# Nanobody edits against a bacterial MmcQ/YjbR family DNA-binding protein

The starting design was a 126-residue nanobody that sat across the strands and loops of its target, a bacterial MmcQ/YjbR family DNA-binding protein. All structures were computed, and every statement about binding rests on a prediction, not an experiment.

Target sequence: MDAEWLRKLCLSFPGTTEQIQWGYDLLFKVGGKMFAITPLEPAPVCLSFKASPETFAELTERQNIIPAPYLARAQWVGLQTRDALGHDELAELLRESYEMILAKLPKKMQEAIASGRSAGRAGRGGAGRRKKERSLEVAKKLRVGKKRKTRR

Starting nanobody: QVQLQESGGGLVMTGGSLRLSCAVSGRYAQNANTAWFRQAPGKEREFVSGMRADETTTYSADSVKDRFTISRDKTKNTVYLQMNSLKPEDTAVYYCAAVAIPLGEDGDVDDEKIYWGQGTQVTVSS

Numbering runs sequentially along each chain, not by an antibody scheme, and residues are the nanobody's unless marked as the target's.

N33, A35, F37, F47, A97 and V99 surrounded target W22, while R52 lay against target Y24 and paired with target D25. In CDR3, I101 rested on target M34 and L71, and D108, D111 and E112 formed salt bridges with target K104, K33 and K29, respectively. This design served as the first lead.

## A53→P + V99→Y + D110→Y

The mutant A53→P + V99→Y + D110→Y came out ahead of the starting design in the prediction. P53 pressed against target Y70, which alanine had only grazed. Y99 kept valine's partners, target Q21 and W22, while offering them a broad ring. Y110 brushed target K33 and M34, where aspartate had made no lasting contact.

The pose also shifted: F47 reached target Y24 and E112 hydrogen-bonded to target Q19, while T56 and T57 left target P44 and E41. Closer packing on the target's aromatics may have helped, though no single edit could be credited. All three were carried forward.

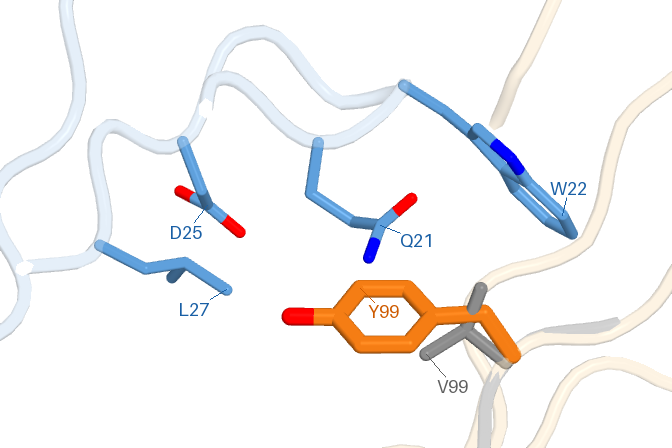
V99→Y near target Q21, W22, D25 and L27, with the old binder laid onto the new pose (old side chain gray, new orange, target residues blue). Throughout, dashed lines are the polar contacts of just the one model drawn; some don't hold up in repeat predictions, and the text doesn't count them.

## N31→R + Y99→V

N31→R + Y99→V fell far behind the current lead in the prediction, with no reliable pose. N31 in CDR1 had lain on target Y70, and Y99 on target Q21 and W22. Valine had served in the starting design, so the shifted pose may have come to depend on the larger ring, though the arginine's effect was not separated.

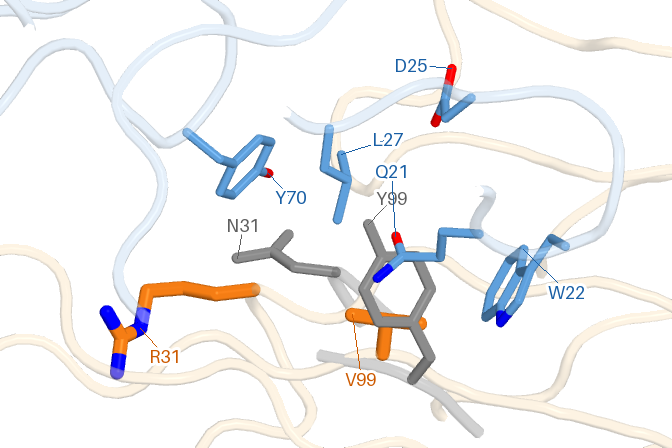
Y99→V and N31→R with target Q21, W22, D25, L27 and Y70.

## Y59→V + I101→G + I114→F

The prediction put Y59→V + I101→G + I114→F far behind, and could not place it with confidence. Y59 in CDR2 had spanned target Y24 and E41, I101 had covered target M34 and L71, and I114 had skimmed target Q21 and W22. Shrinking two packing side chains probably removed too much buried surface, and glycine may also have loosened CDR3.

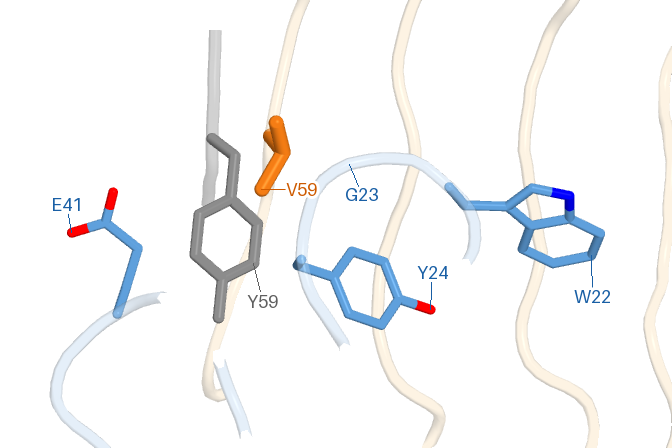
Y59→V beside target W22, G23, Y24 and E41.

## T57→V + Y59→V + A97→M + Y99→L

T57→V + Y59→V + A97→M + Y99→L came out far behind, its predicted placement uncertain. T57 had hardly reached target P42, but the other three residues had packed around target W22 and Y24. Two aromatic rings were lost together, and methionine may have crowded the tryptophan where alanine had fitted.

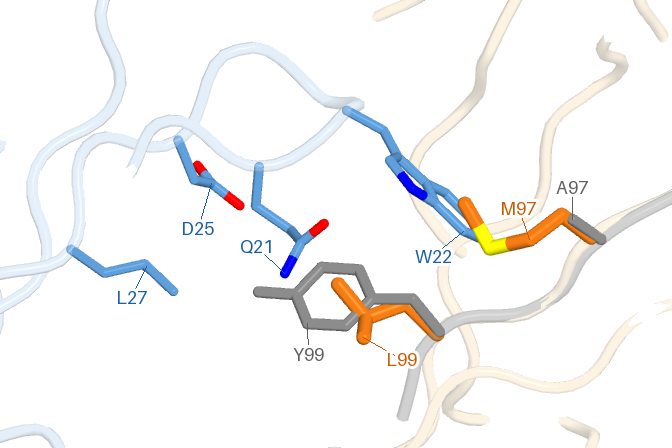
Y99→L and A97→M near target Q21, W22, D25 and L27, with the mutant laid onto the earlier pose.

## N31→R + V109→T + E112→L

With N31→R + V109→T + E112→L, the mutant finished behind the current lead in the prediction. R31 stayed on target Y70, while T109 gave up valine's contact with target W76 and only grazed target K33 and L71. L112 lay against target L27 but could not keep glutamate's hydrogen bond to target Q19 or salt bridge to target K29. Losing that polar anchor was a plausible cost.

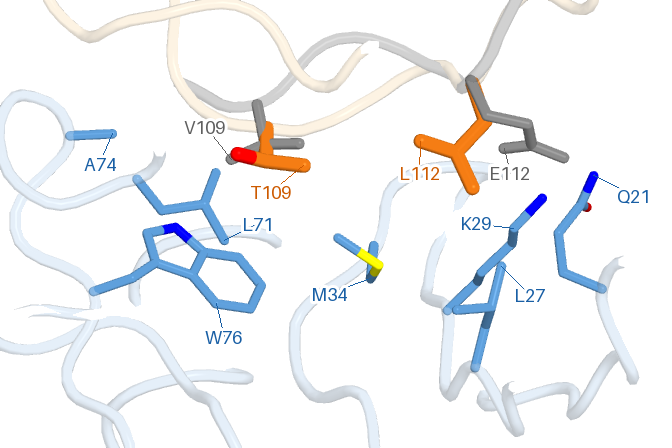
E112→L and V109→T among target Q21, L27, K29, M34, L71, A74 and W76.

## Y59→H + A98→M + G107→F

Y59→H + A98→M + G107→F landed far behind in the prediction, without a dependable pose. Histidine offered target Y24 and E41 a smaller, more polar ring than tyrosine. A98 had sat at the fringe of target W22, and G107 near target R73 and A74, so bulk at either may also have disturbed CDR3.

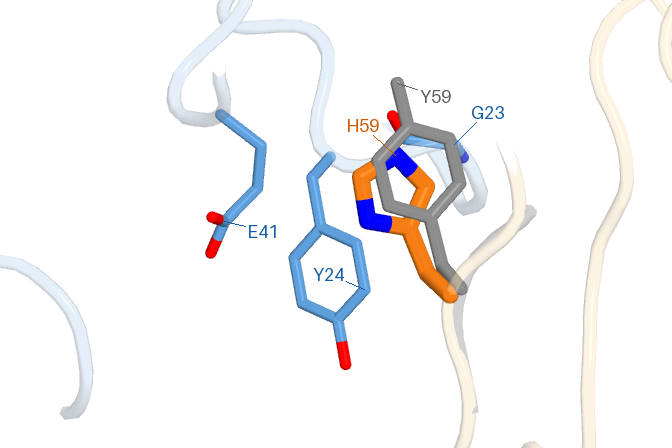
Y59→H near target G23, Y24 and E41, with the mutant laid onto the earlier pose.

## I101→V + L103→D + D108→S

The CDR3 mutant I101→V + L103→D + D108→S came out far behind, and the prediction settled on no clear pose. The edits shortened the side chain on target M34 and L71, replaced the leucine on target R73, and removed the charge paired with target K104. Three of the loop's footholds were probably weakened at once.

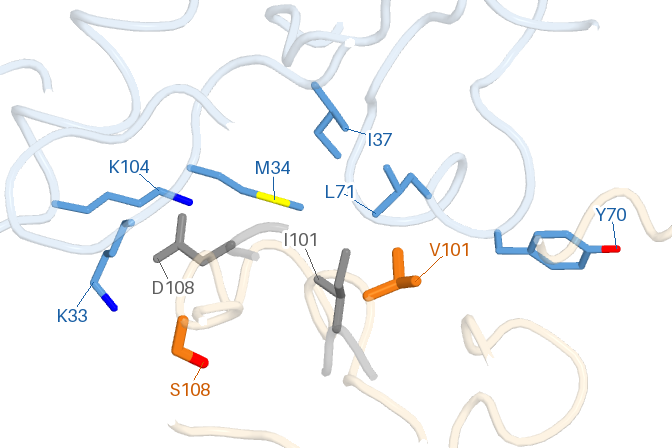
I101→V and D108→S with target K33, M34, I37, Y70, L71 and K104.

## N31→R + I101→L + I114→E

N31→R + I101→L + I114→E came out ahead of the current lead in the prediction. R31 and L101 kept their predecessors' partners, target Y70 and target M34 and L71. The clearest change was E114, which packed against target Q21 and hydrogen-bonded to it, where isoleucine had made only glancing contact. A carboxylate suits a glutamine amide, which may explain part of the gain.

D108 also added a backbone hydrogen bond to target K50, and V109 moved from target W76 to target K33 and K104. All three edits were kept.

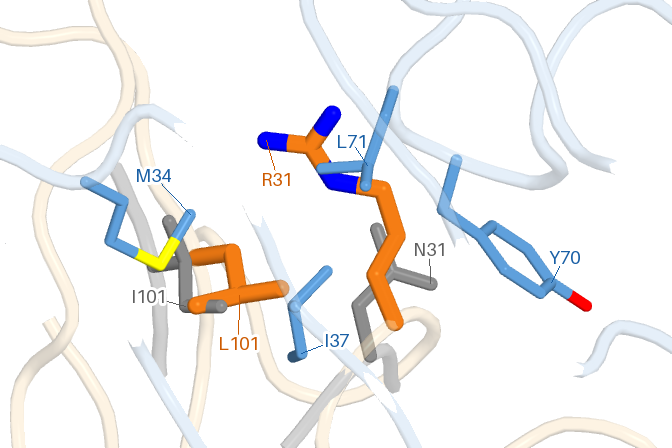
I101→L and N31→R against target M34, I37, Y70 and L71.

## T34→S + D54→F + A98→F

In the prediction, T34→S + D54→F + A98→F slipped behind. F54 found target P69 and Y70, whereas aspartate had just brushed target P44. S34 and F98 remained marginal near target W22, and E112 lost its packing on target L27. The contacts did not clearly explain the result.

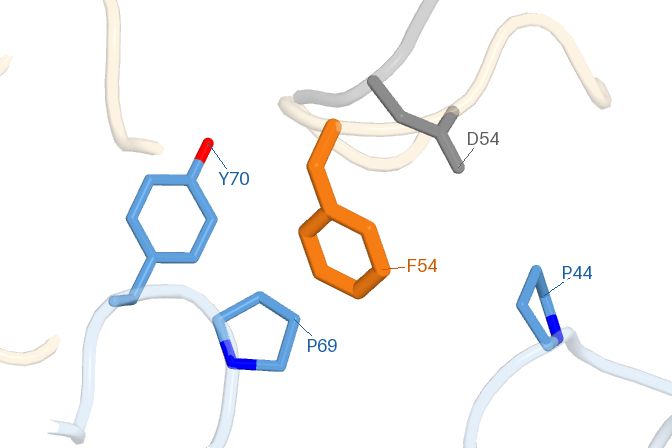
D54→F with target P44, P69 and Y70.

## R52→L + Y99→K + D106→Y + D108→E

R52→L + Y99→K + D106→Y + D108→E trailed far behind in the prediction and had no trustworthy pose. R52 had formed a salt bridge with target D25, and Y99 by now hydrogen-bonded to the same residue. Leucine could not pair with that charge, and lysine lacked a ring for target W22, so this patch probably suffered twice. The other edits altered two aspartates near target K104.

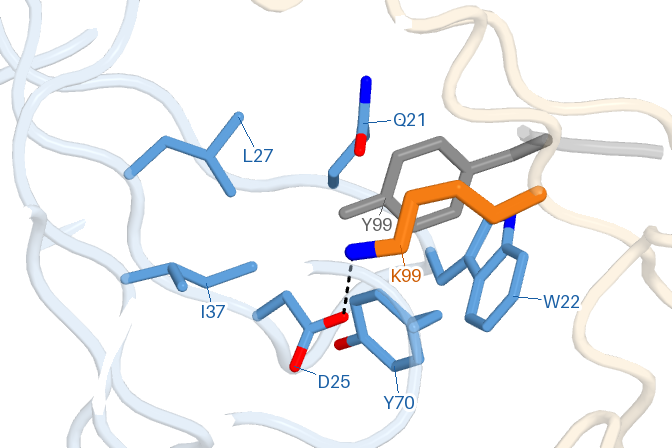
Y99→K among target Q21, W22, D25, L27, I37 and Y70.

## P53→A + L103→D

The prediction left P53→A + L103→D far behind the current lead. A53 still touched target Y70, but D103 made no stable contact where leucine had lain along target R73. Y110 gained a backbone hydrogen bond with target M34 but lost its bond to target L71, and the links from D108 to target K50 and D62 to target R148 disappeared. The arginine seemed to serve as a packing surface more than a charge partner, though losing proline's rigidity may also have mattered.

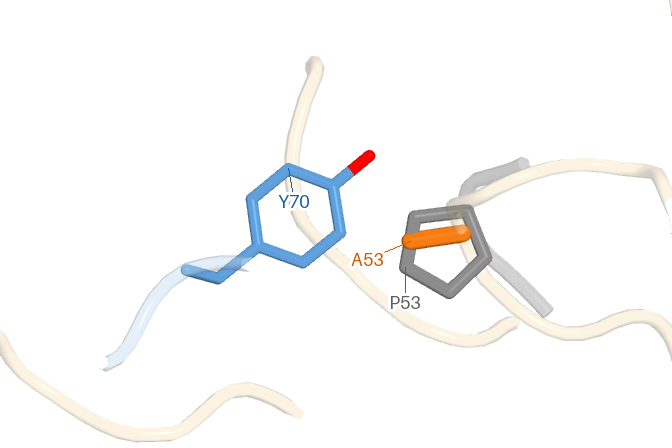
P53→A beside target Y70.

## N33→I + A35→W + A97→L

N33→I + A35→W + A97→L came out far behind, with no convincing predicted pose. All three original residues had lined the pocket for target W22. Larger side chains probably filled the space that the tryptophan needed.

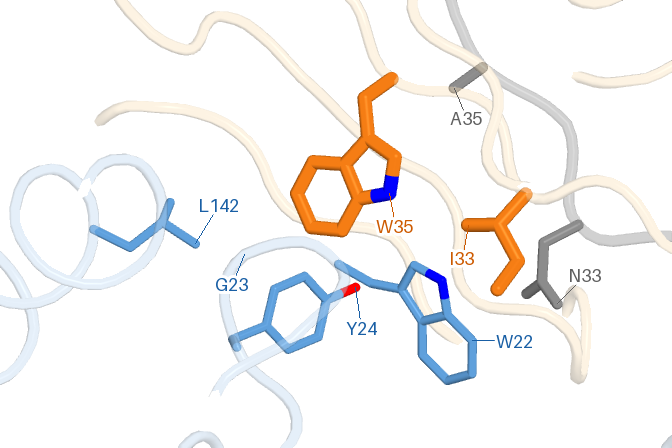
A35→W and N33→I near target W22, G23, Y24 and L142.

## L101→D + V109→I

L101→D + V109→I ended up behind in the prediction. D101 kept target L71 but lost target M34. I109 only grazed target M34, whereas valine had packed on target K33, I101 and K104. The pose shifted, taking L103 off target R73 and breaking hydrogen bonds to target K50 and L71. A charge at position 101 likely suited its hydrophobic partners poorly.

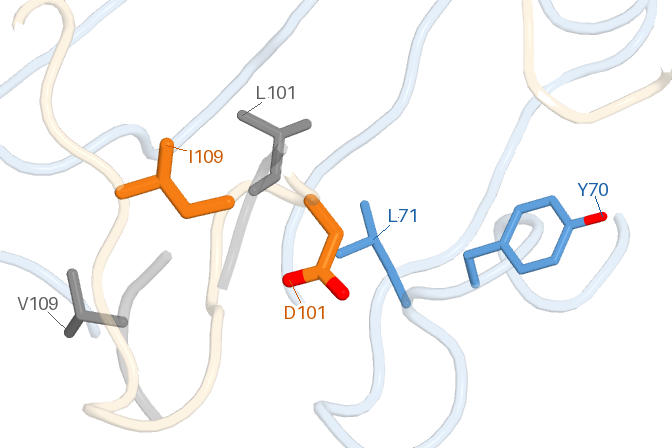
V109→I and L101→D near target Y70 and L71, with the old binder laid onto the new pose.

## D108→L + V109→T

D108→L + V109→T moved ahead of the current lead in the prediction. L108 gave up the salt bridge to target K104 and the backbone bond to target K50, and packed against K104 instead. T109 stayed on that lysine but left target K33 and I101. Lysine's long carbon chain can accept a nonpolar neighbour, although the contacts alone did not account for the gain. Both edits were carried forward.

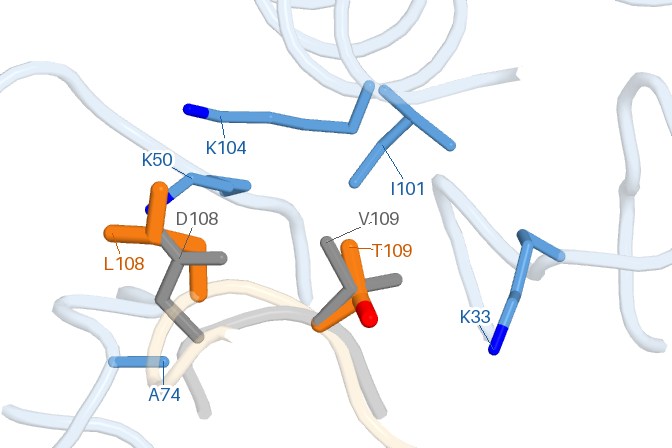
D108→L and V109→T with target K33, K50, A74, I101 and K104.

## Q30→T + Y99→D + D106→S + L108→F

For Q30→T + Y99→D + D106→S + L108→F, the prediction came out far behind and the pose was unresolved. Q30 and D106 had been peripheral, near target Y70 and K104, and L108 had rested on that lysine. Y99→D was the likeliest cause, since it removed the ring from target Q21 and W22 and put an acid near target D25.

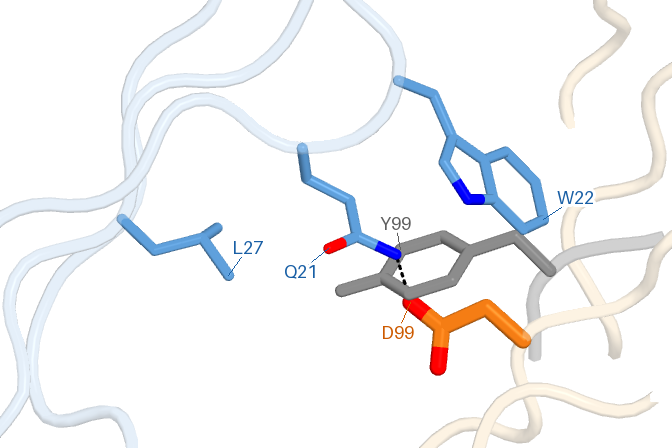
Y99→D next to target Q21, W22 and L27.

## G107→D + L108→D

G107→D + L108→D dropped far behind in the prediction. Neither aspartate held on to the target, whereas glycine had skimmed target A74 and leucine had packed on target K104. P102 gained target M34, but Y110 lost its packing and hydrogen bond at target L71, and Y59 lost a bond to the backbone of target P42. Two adjacent unpaired charges may have unsettled the loop.

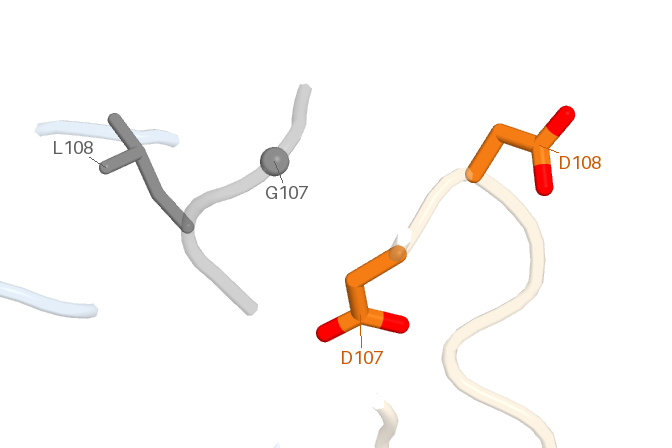
L108→D and G107→D, with the old binder laid onto the new pose and no target residue close enough to draw.

## G104→D + G107→D + L108→D + D111→N

G104→D + G107→D + L108→D + D111→N came out ahead of the current lead in the prediction. D104 and D107, replacing glycines with little or no contact, both formed salt bridges with target K33. D107 also made a backbone hydrogen bond to target K104, which D108 now only brushed. N111 traded aspartate's salt bridge with target K33 for hydrogen bonds to the backbone of target G32 and M34.

This mutant differed from the preceding one only by G104→D + D111→N, so that pair reversed the outcome. Neutralising position 111 may have freed the lysine for the new acids. All four edits were kept.

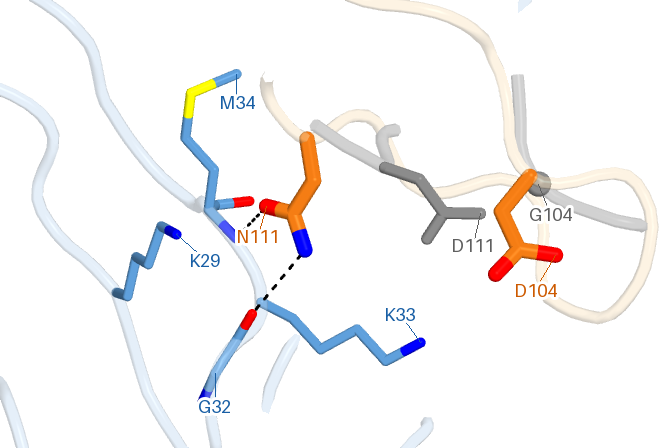
D111→N and G104→D with target K29, G32, K33 and M34.

## G50→S + A98→H + T109→S + N111→D

The prediction placed G50→S + A98→H + T109→S + N111→D far behind, with no secure pose. G50 and A98 had bordered target Y24 and W22, where added bulk may not have fitted. Serine lacked the methyl group of T109, which had packed on target K33 and K104. Aspartate at 111 had been tolerated earlier, but now it may have competed with D104 and D107, and it lacked asparagine's hydrogen-bond donor.

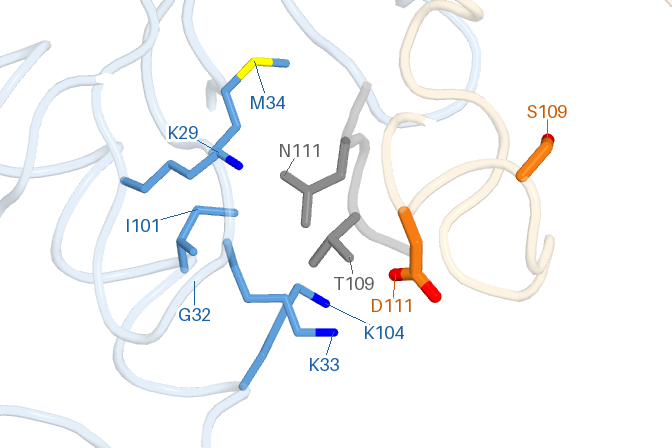
N111→D and T109→S near target K29, G32, K33, M34, I101 and K104, with the mutant laid onto the earlier pose.

## The resulting design

The best design overall was the lead produced by G104→D + G107→D + L108→D + D111→N. It came out far ahead of the start in the prediction, with a confidently modelled interface. Position 108 had returned to aspartate, leaving N31→R + A53→P + V99→Y + I101→L + G104→D + G107→D + V109→T + D110→Y + D111→N + I114→E.

Final nanobody: QVQLQESGGGLVMTGGSLRLSCAVSGRYAQRANTAWFRQAPGKEREFVSGMRPDETTTYSADSVKDRFTISRDKTKNTVYLQMNSLKPEDTAVYYCAAYALPLDEDDDTYNEKEYWGQGTQVTVSS

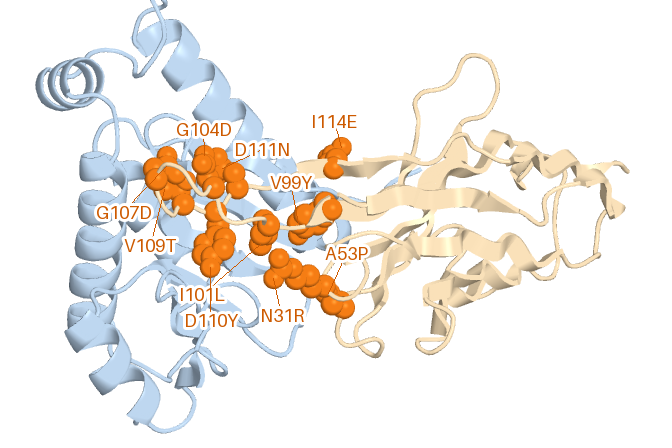
The whole final complex, with the target pale blue, the nanobody pale orange and side chains that differ from the start as orange spheres.

## What the predictions favored for this target

The predictions favored a pocket for target W22 built from small A35 and A97 and aromatic F37 and Y99. Beside it, F47, R52 and Y59 held target Y24, and R52 paired with target D25. R31 and P53 covered target Y70.

CDR3 did best with nonpolar side chains at 101, on target M34 and L71, and at 103, on target R73. Y110 packed on target L71, A74 and W76 and hydrogen-bonded to the backbone there. Acids were favored where they had partners: E112 for target Q19 and K29, E114 for target Q21 and W22, and D104 and D107 for target K33, accompanied by neutral N111.

The predictions argued against replacing Y59 or Y99, crowding the tryptophan pocket, putting aspartate at 101 or 103, and adding unpaired acids to CDR3. Because edits always came in groups, these preferences are inferences, and real binding remains untested.